# Editing a minibinder against a stress-response A/B barrel domain-containing protein

Target sequence: MIRHTVVFSLKHEPHSLETKRFLHDAKKILTGIKGVAHFEQLRQVSPKNDYQFGFSMEFADQAAYTRYNEHPDHVAFVRDRWVPEVEKFLEIDYVPLGFG

Starting minibinder: SRLEELERLARAGDFRAALELAERIIREFSRVDNEEVRRKLQIARTLAAAARAALRQAEAGDEEGARQFQDLAEIFFNVLREIERIIEELRRQ

In silico complex, binder last:
């Protein structure tokens, strides 16, 4: 299992119609891709950084994650929505710790 | 320069070689210890991955993949130029 997370801030104002539309569209597009499990949209609340939002999702294995990244709808989302509308982001992906 | 070589490969239609060179350029730029460069490299890496996926589809004969690749490559190229300009400005200070 791979947990894919991203924290990000949009170029739009946080409470704007444009922000609401982005979050709605992202959820619709990304959850429409096979293999995405436990998708969550999150508001960042820690005072220790200034990122606004987060996404979290799971993939059963590396193959499922690779198919997600290569899916045409994901590629189009990156081109049309992520690049033009996201001001900054940090992606952190996890697997469960294993010690043998 | 490596960006000039990247442009030449893309104009010649050697897109796979262009992407491989772009990924090497990203690794070289990653050595710069600067927050703005790091943020823009995240965008560049995202564009590189999407461009590679689109190129695989185009090589399989998918017209939409070819169109996506062309759009992504243009954006990607501009981001790399922007990063280079920032690095050059840092080196002058």
């Amino acid at each position: 299992m791979i947990r894919h997370t991203v924290v990000f801030s949009l170029k739009h104002e946080p409470h704007s119609l444009e922000t609401k539309r982005f979050l709605h569209d992202a959820k619709k597009i990304l959850t429409g891709i096979k293999g995405v499990a436990h998708f969550e949209q999150l508001r960042q609340v820690s005072p220790k950084n200034d990122y606004q939002f987060g996404f979290s999702m799971e993939f059963a294995d590396q193959a499922a994650y690779t198919r997600y990244n290569e899916h045409p709808d994901h590629v189009a989302f990156v081109r049309d929505r992520w690049v033009p509308e996201v001001e900054k982001f940090l992606e952190i992906d996890y697997v469960p710790l294993g010690f043998g | 320069s490596r960006l000039e070589e990247l442009e030449r490969l893309a104009r010649a239609g050697d897109f796979r070689a262009a992407l491989e060179l772009a990924e090497r350029i990203i690794r070289e730029f990653s050595r710069v210890d600067n927050e703005e460069v790091r943020r823009k490299l995240q965008i560049a890496r995202t564009l590189a991955a999407a461009a590679r996926a689109a190129l695989r589809q185009a090589e399989a004969g998918d017209e939409e993949g070819a169109r996506q690749f062309q759009d992504l490559a243009e954006i990607f190229f501009n981001v790399l130029r922007e990063i280079e300009r920032i690095i050059e400005e840092l080196r002058r200070q």

All structures and binding effects described here come from computation, not measurement.

## Mutant 1

Problem: What happens when binder helix 3 receives Q42M and A50K together?

Solution: Predicted affinity falls sharply, and the starting design remains the running best. Originally, Q42 rests against target F89 and A50 against target V78. The mutant cannot be placed reliably on the target. A long, charged lysine may fit poorly beside V78, but neither edit can be blamed alone.

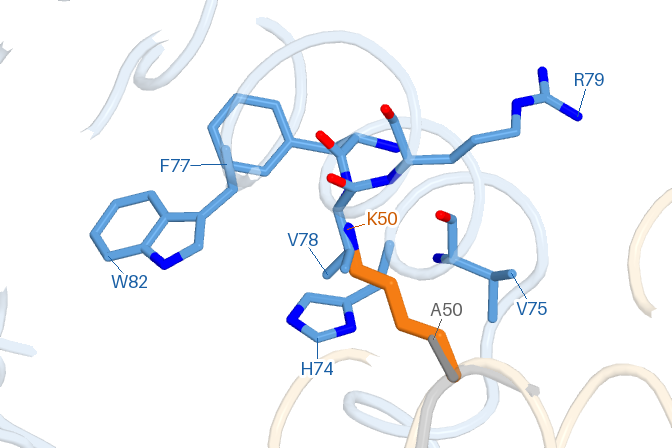
A50K is overlaid on the earlier pose near target V75, V78 and W82, with the old side chain gray, the new one orange and target residues blue. Only one of the repeated predictions is pictured each time, with dashes for its possible hydrogen bonds; the description keeps to bonds found in a majority of the models.

## Mutant 2

Problem: How does the binder fare with Q68W and I75E in helix 4?

Solution: The pair is predicted to be strongly deleterious and is dropped. Q68 originally touches target V75, while binder I75 grazes target R79 and V83. No dependable binding arrangement emerges afterward; tryptophan's bulk, glutamate's charge or both could be responsible.

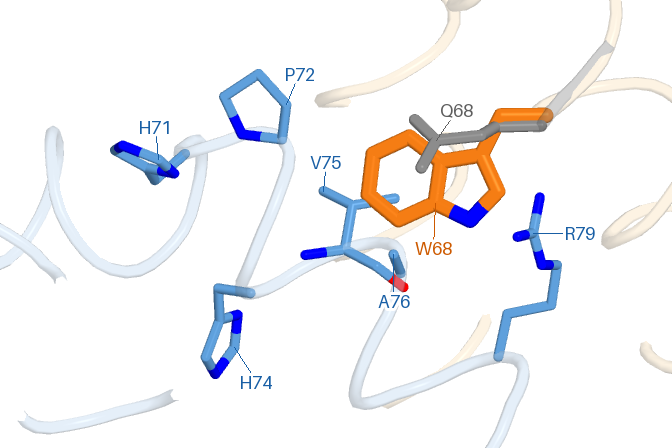
Q68W is overlaid on the earlier pose near target V75, A76 and R79.

## Mutant 3

Problem: What does Q68L alone do in helix 4?

Solution: Predicted affinity rises, and Q68L joins the running best. Glutamine contacts only target V75, whereas leucine also reaches A76 and R79, probably because its nonpolar side chain suits this patch. Elsewhere, binder I43 gains contact with target F89, and binder Q57 with target P72.

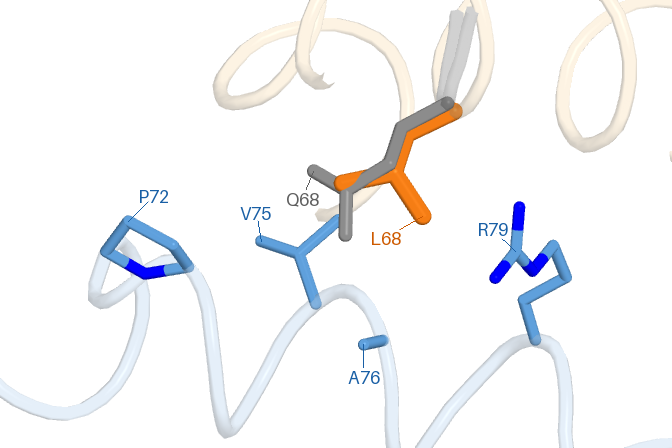
Q68L is shown beside target V75, A76 and R79.

## Mutant 4

Problem: How does A50W in helix 3 compare with the running best?

Solution: Predicted affinity is far lower, so alanine stays. Its methyl group sits against target V78, and with tryptophan there is no convincing model of the complex. The site probably lacks room for a large ring.

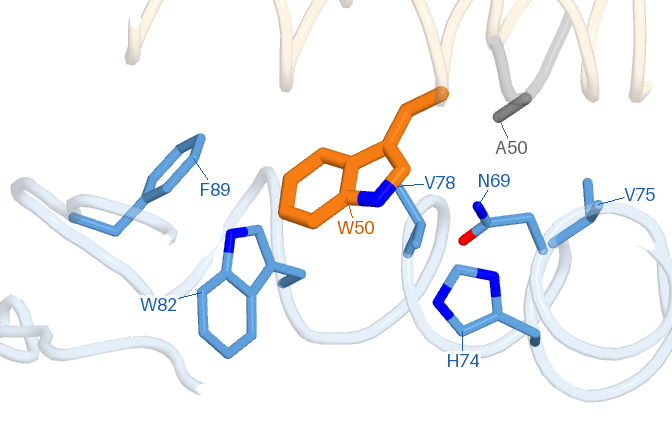
A50W is shown with target V75, V78 and W82.

## Mutant 5

Problem: What follows from combining R39K in helix 3 with R67M in helix 4?

Solution: Predicted affinity falls steeply, and neither edit is kept. Binder position 39 trades packing against target K88 for a salt bridge with target E87. Position 67 loses its faint contact with target R79. The new bridge apparently cannot offset the losses, though each edit's share is unknown.

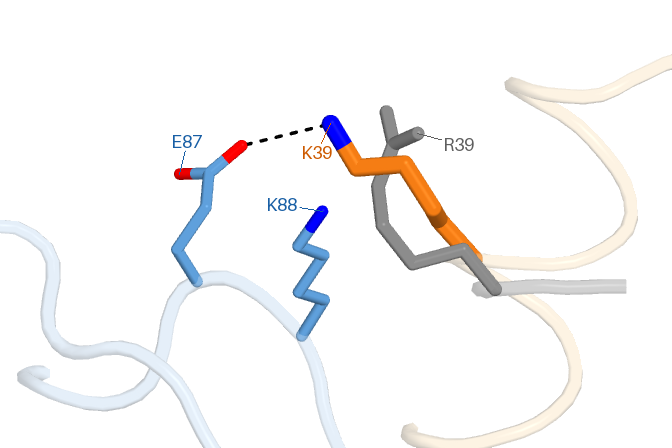
R39K is shown beside target E87 and K88.

## Mutant 6

Problem: Q57M replaces an amide with a thioether in helix 3. What is the effect?

Solution: The edit is predicted to be beneficial and is carried forward. Glutamine hydrogen-bonds to the backbone of target E70 and leans on target P72. Methionine keeps only the P72 contact, suggesting that a nonpolar partner for the proline ring outweighs that hydrogen bond.

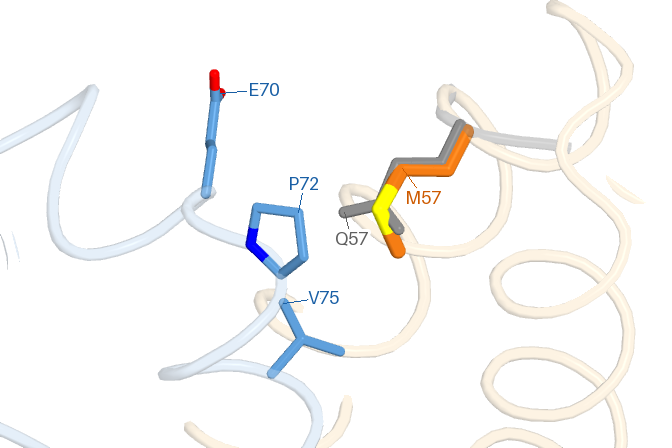
Q57M is shown with target E70, P72 and V75.

## Mutant 7

Problem: What comes of shortening a helix 3 side chain with Q42A?

Solution: Predicted affinity is essentially unchanged, and the running best retains Q42. Both residues contact target F89, and binder M57 picks up target V75 in the mutant. The glutamine amide seems dispensable.

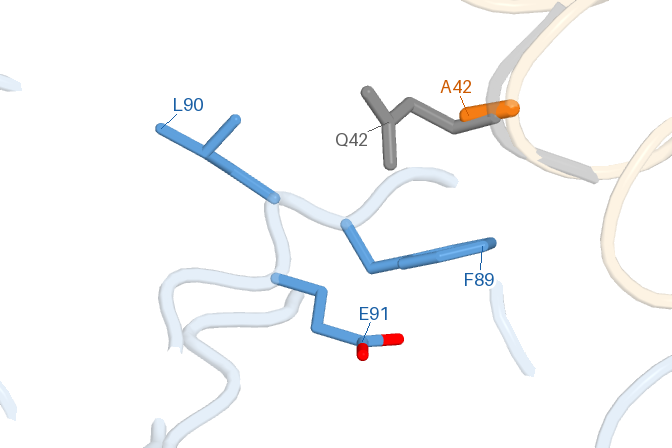
Q42A is shown beside target F89, L90 and E91.

## Mutant 8

Problem: How does the running best respond to I75Q in helix 4?

Solution: Predicted affinity falls, so I75 stays. Isoleucine nestles against target V83, while glutamine only brushes target R79 and V83. Lost hydrophobic packing is a plausible cause in this version of the binder.

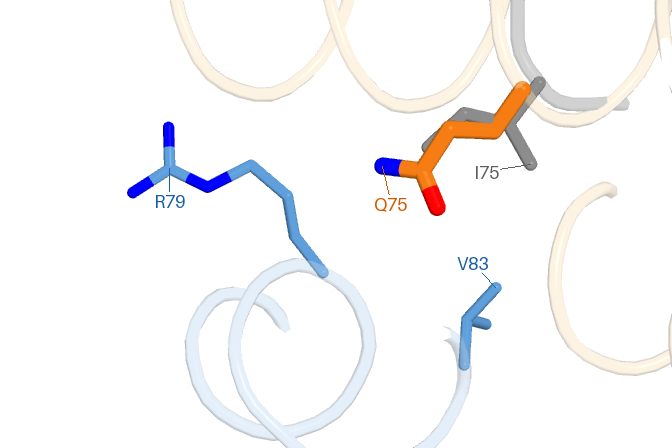
I75Q is shown near target R79 and V83.

## Mutant 9

Problem: L68D puts a negative charge on helix 4. What results?

Solution: Predicted affinity is much lower, and leucine is retained. Aspartate exchanges leucine's packing against target V75, A76 and R79 for a salt bridge to R79. Meanwhile, binder D71 loses both its own bridge and its packing with that arginine. The edit appears to sacrifice a nonpolar patch merely to relocate a charge pair.

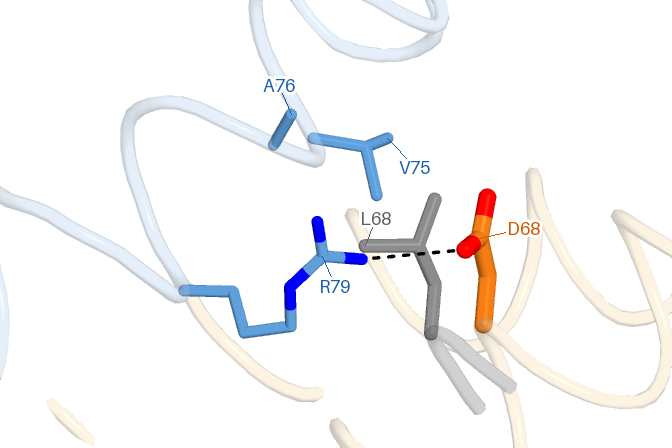
L68D is shown with target V75, A76 and R79.

## Mutant 10

Problem: What does removing one carbon with I75V do in helix 4?

Solution: The edit is predicted to be strongly deleterious and is discarded. Valine scarcely reaches target V83, on which isoleucine rests. Binder L68 also loses its contacts with target V75, A76 and R79, so the shorter side chain may alter how the whole helix sits.

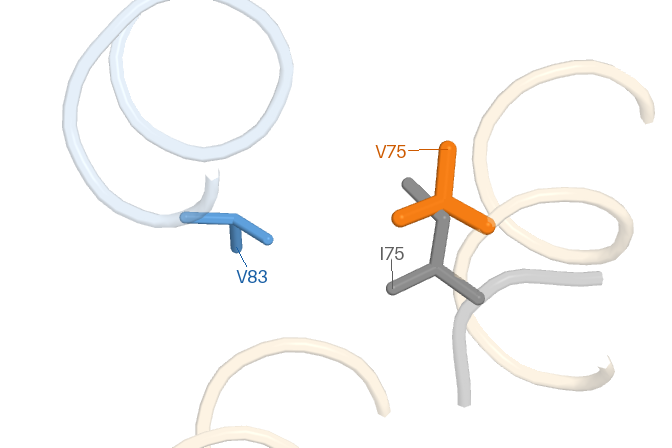
Binder edit I75V is shown beside target V83.

## Mutant 11

Problem: How does Q42T in helix 3 fare?

Solution: Predicted affinity is lower, and Q42 remains. Both side chains touch target F89, so the contacts do not explain the result. Since alanine is tolerated here, threonine's branching near the backbone, which suits helices poorly, is a likelier cause than its shortness.

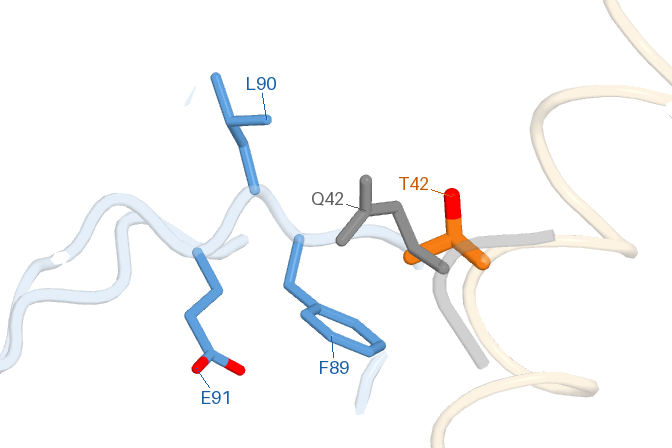
Q42T is shown with target F89, L90 and E91.

## Mutant 12

Problem: What happens with R56Y in helix 3 plus L72Q in helix 4?

Solution: Predicted affinity falls a long way, and both edits are dropped. In the running best, R56 forms a salt bridge with target E70, and L72 lies against target R79. The mutant's placement is uncertain. Losing the positive charge, the nonpolar side chain or both could account for the fall.

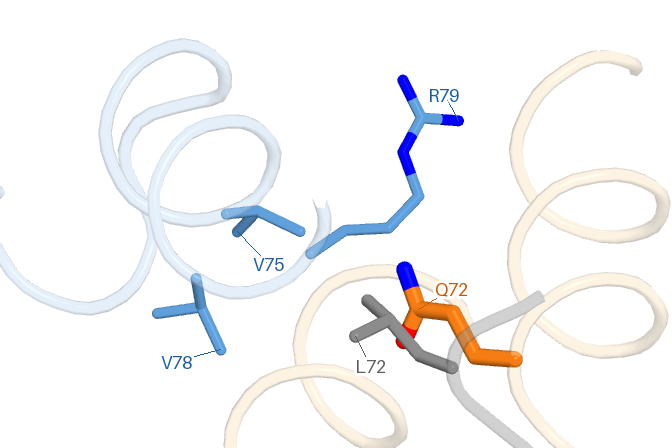
L72Q is overlaid on the earlier pose near target V75, V78 and R79.

## Mutant 13

Problem: What is the effect of I43V in helix 3?

Solution: Predicted affinity is far lower, leaving the running best unchanged. Valine contacts target F89 just as isoleucine does, so the contacts offer no clear explanation. The smaller side chain may fill the space beside the ring less well.

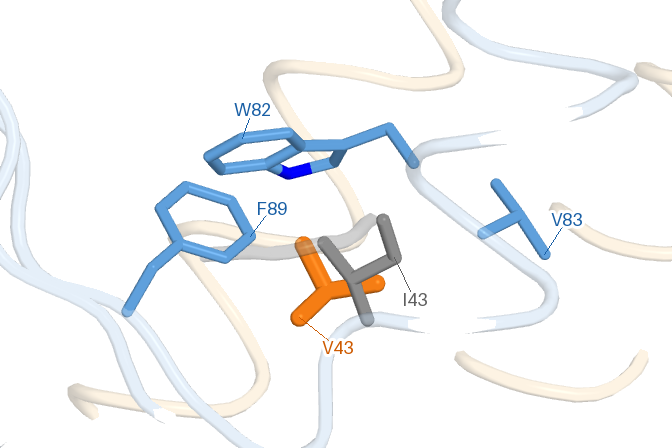
I43V is shown with target W82, V83 and F89.

## Mutant 14

Problem: R67D reverses a charge on helix 4. What follows?

Solution: The reversal is predicted to be deleterious, so R67 stays. Either residue only skims target R79, and aspartate forms no salt bridge despite its complementary charge. The contacts leave this loss unexplained.

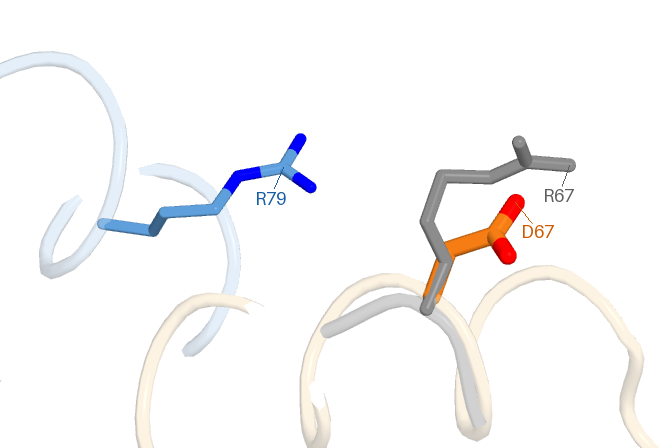
R67D is shown near target R79.

## Mutant 15

Problem: How do I43M and L47I perform together in helix 3?

Solution: Predicted affinity rises, and both enter the running best. Where I43 contacts only target F89, methionine spans W82, V83 and F89. Position 47 keeps its contact with target V83, and binder M57 gains target V75. Methionine's flexible reach may suit this hydrophobic cluster, but neither edit is tested alone.

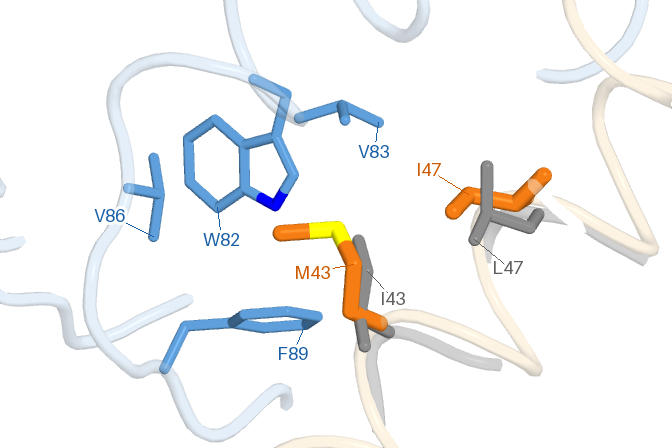
I43M and L47I are shown with target W82, V83, V86 and F89.

## Mutant 16

Problem: With M43 and I47 in place, what does I75Q do in helix 4?

Solution: The edit is now predicted to be neutral and is not adopted. Here isoleucine only grazes target R79 and V83, while glutamine packs against both and hydrogen-bonds to the R79 backbone. Binder M43 gains target V86, but binder M57 loses target V75. These changes may cancel, and the contrast with mutant 8 suggests that an edit's effect depends on its neighbours.

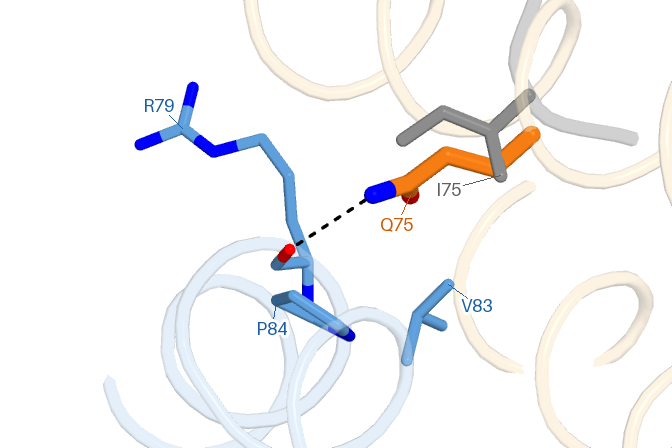
I75Q is shown with target R79, V83 and P84.

## What the predictions favor

The best design overall is mutant 15, which carries I43M, L47I, Q57M and Q68L. Its predicted affinity is far higher than the starting design's, and its interface is modelled with confidence.

Final sequence: SRLEELERLARAGDFRAALELAERIIREFSRVDNEEVRRKLQMARTIAAAARAALRMAEAGDEEGARLFQDLAEIFFNVLREIERIIEELRRQ

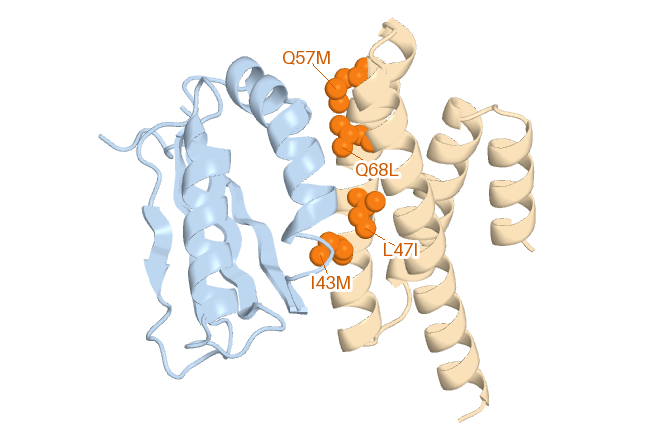
The final complex shows the target in pale blue, the binder in pale orange, and the side chains changed by I43M, L47I, Q57M and Q68L as orange spheres.

The predictions favor nonpolar side chains from binder helices 3 and 4 over two target patches. Methionine at 43 and isoleucine at 47 together cover target W82, V83 and F89. Methionine at 57 and leucines at 68 and 72 cover target P72, V75, A76 and R79.

Between these patches, binder T46 and the small A50 meet target V78. The favored design also keeps salt bridges from binder R56 to target E70 and from binder D71 to target R79. Binder R39, Q42 and A53 rest against target K88, F89 and E70, respectively.

The predictions argue against bulk at binder position 50, valine at 43 or 75, threonine at 42, and aspartate at 67 or 68. Glutamine at 75 is at best neutral. Overall, they favor extending close nonpolar packing while preserving the existing salt bridges.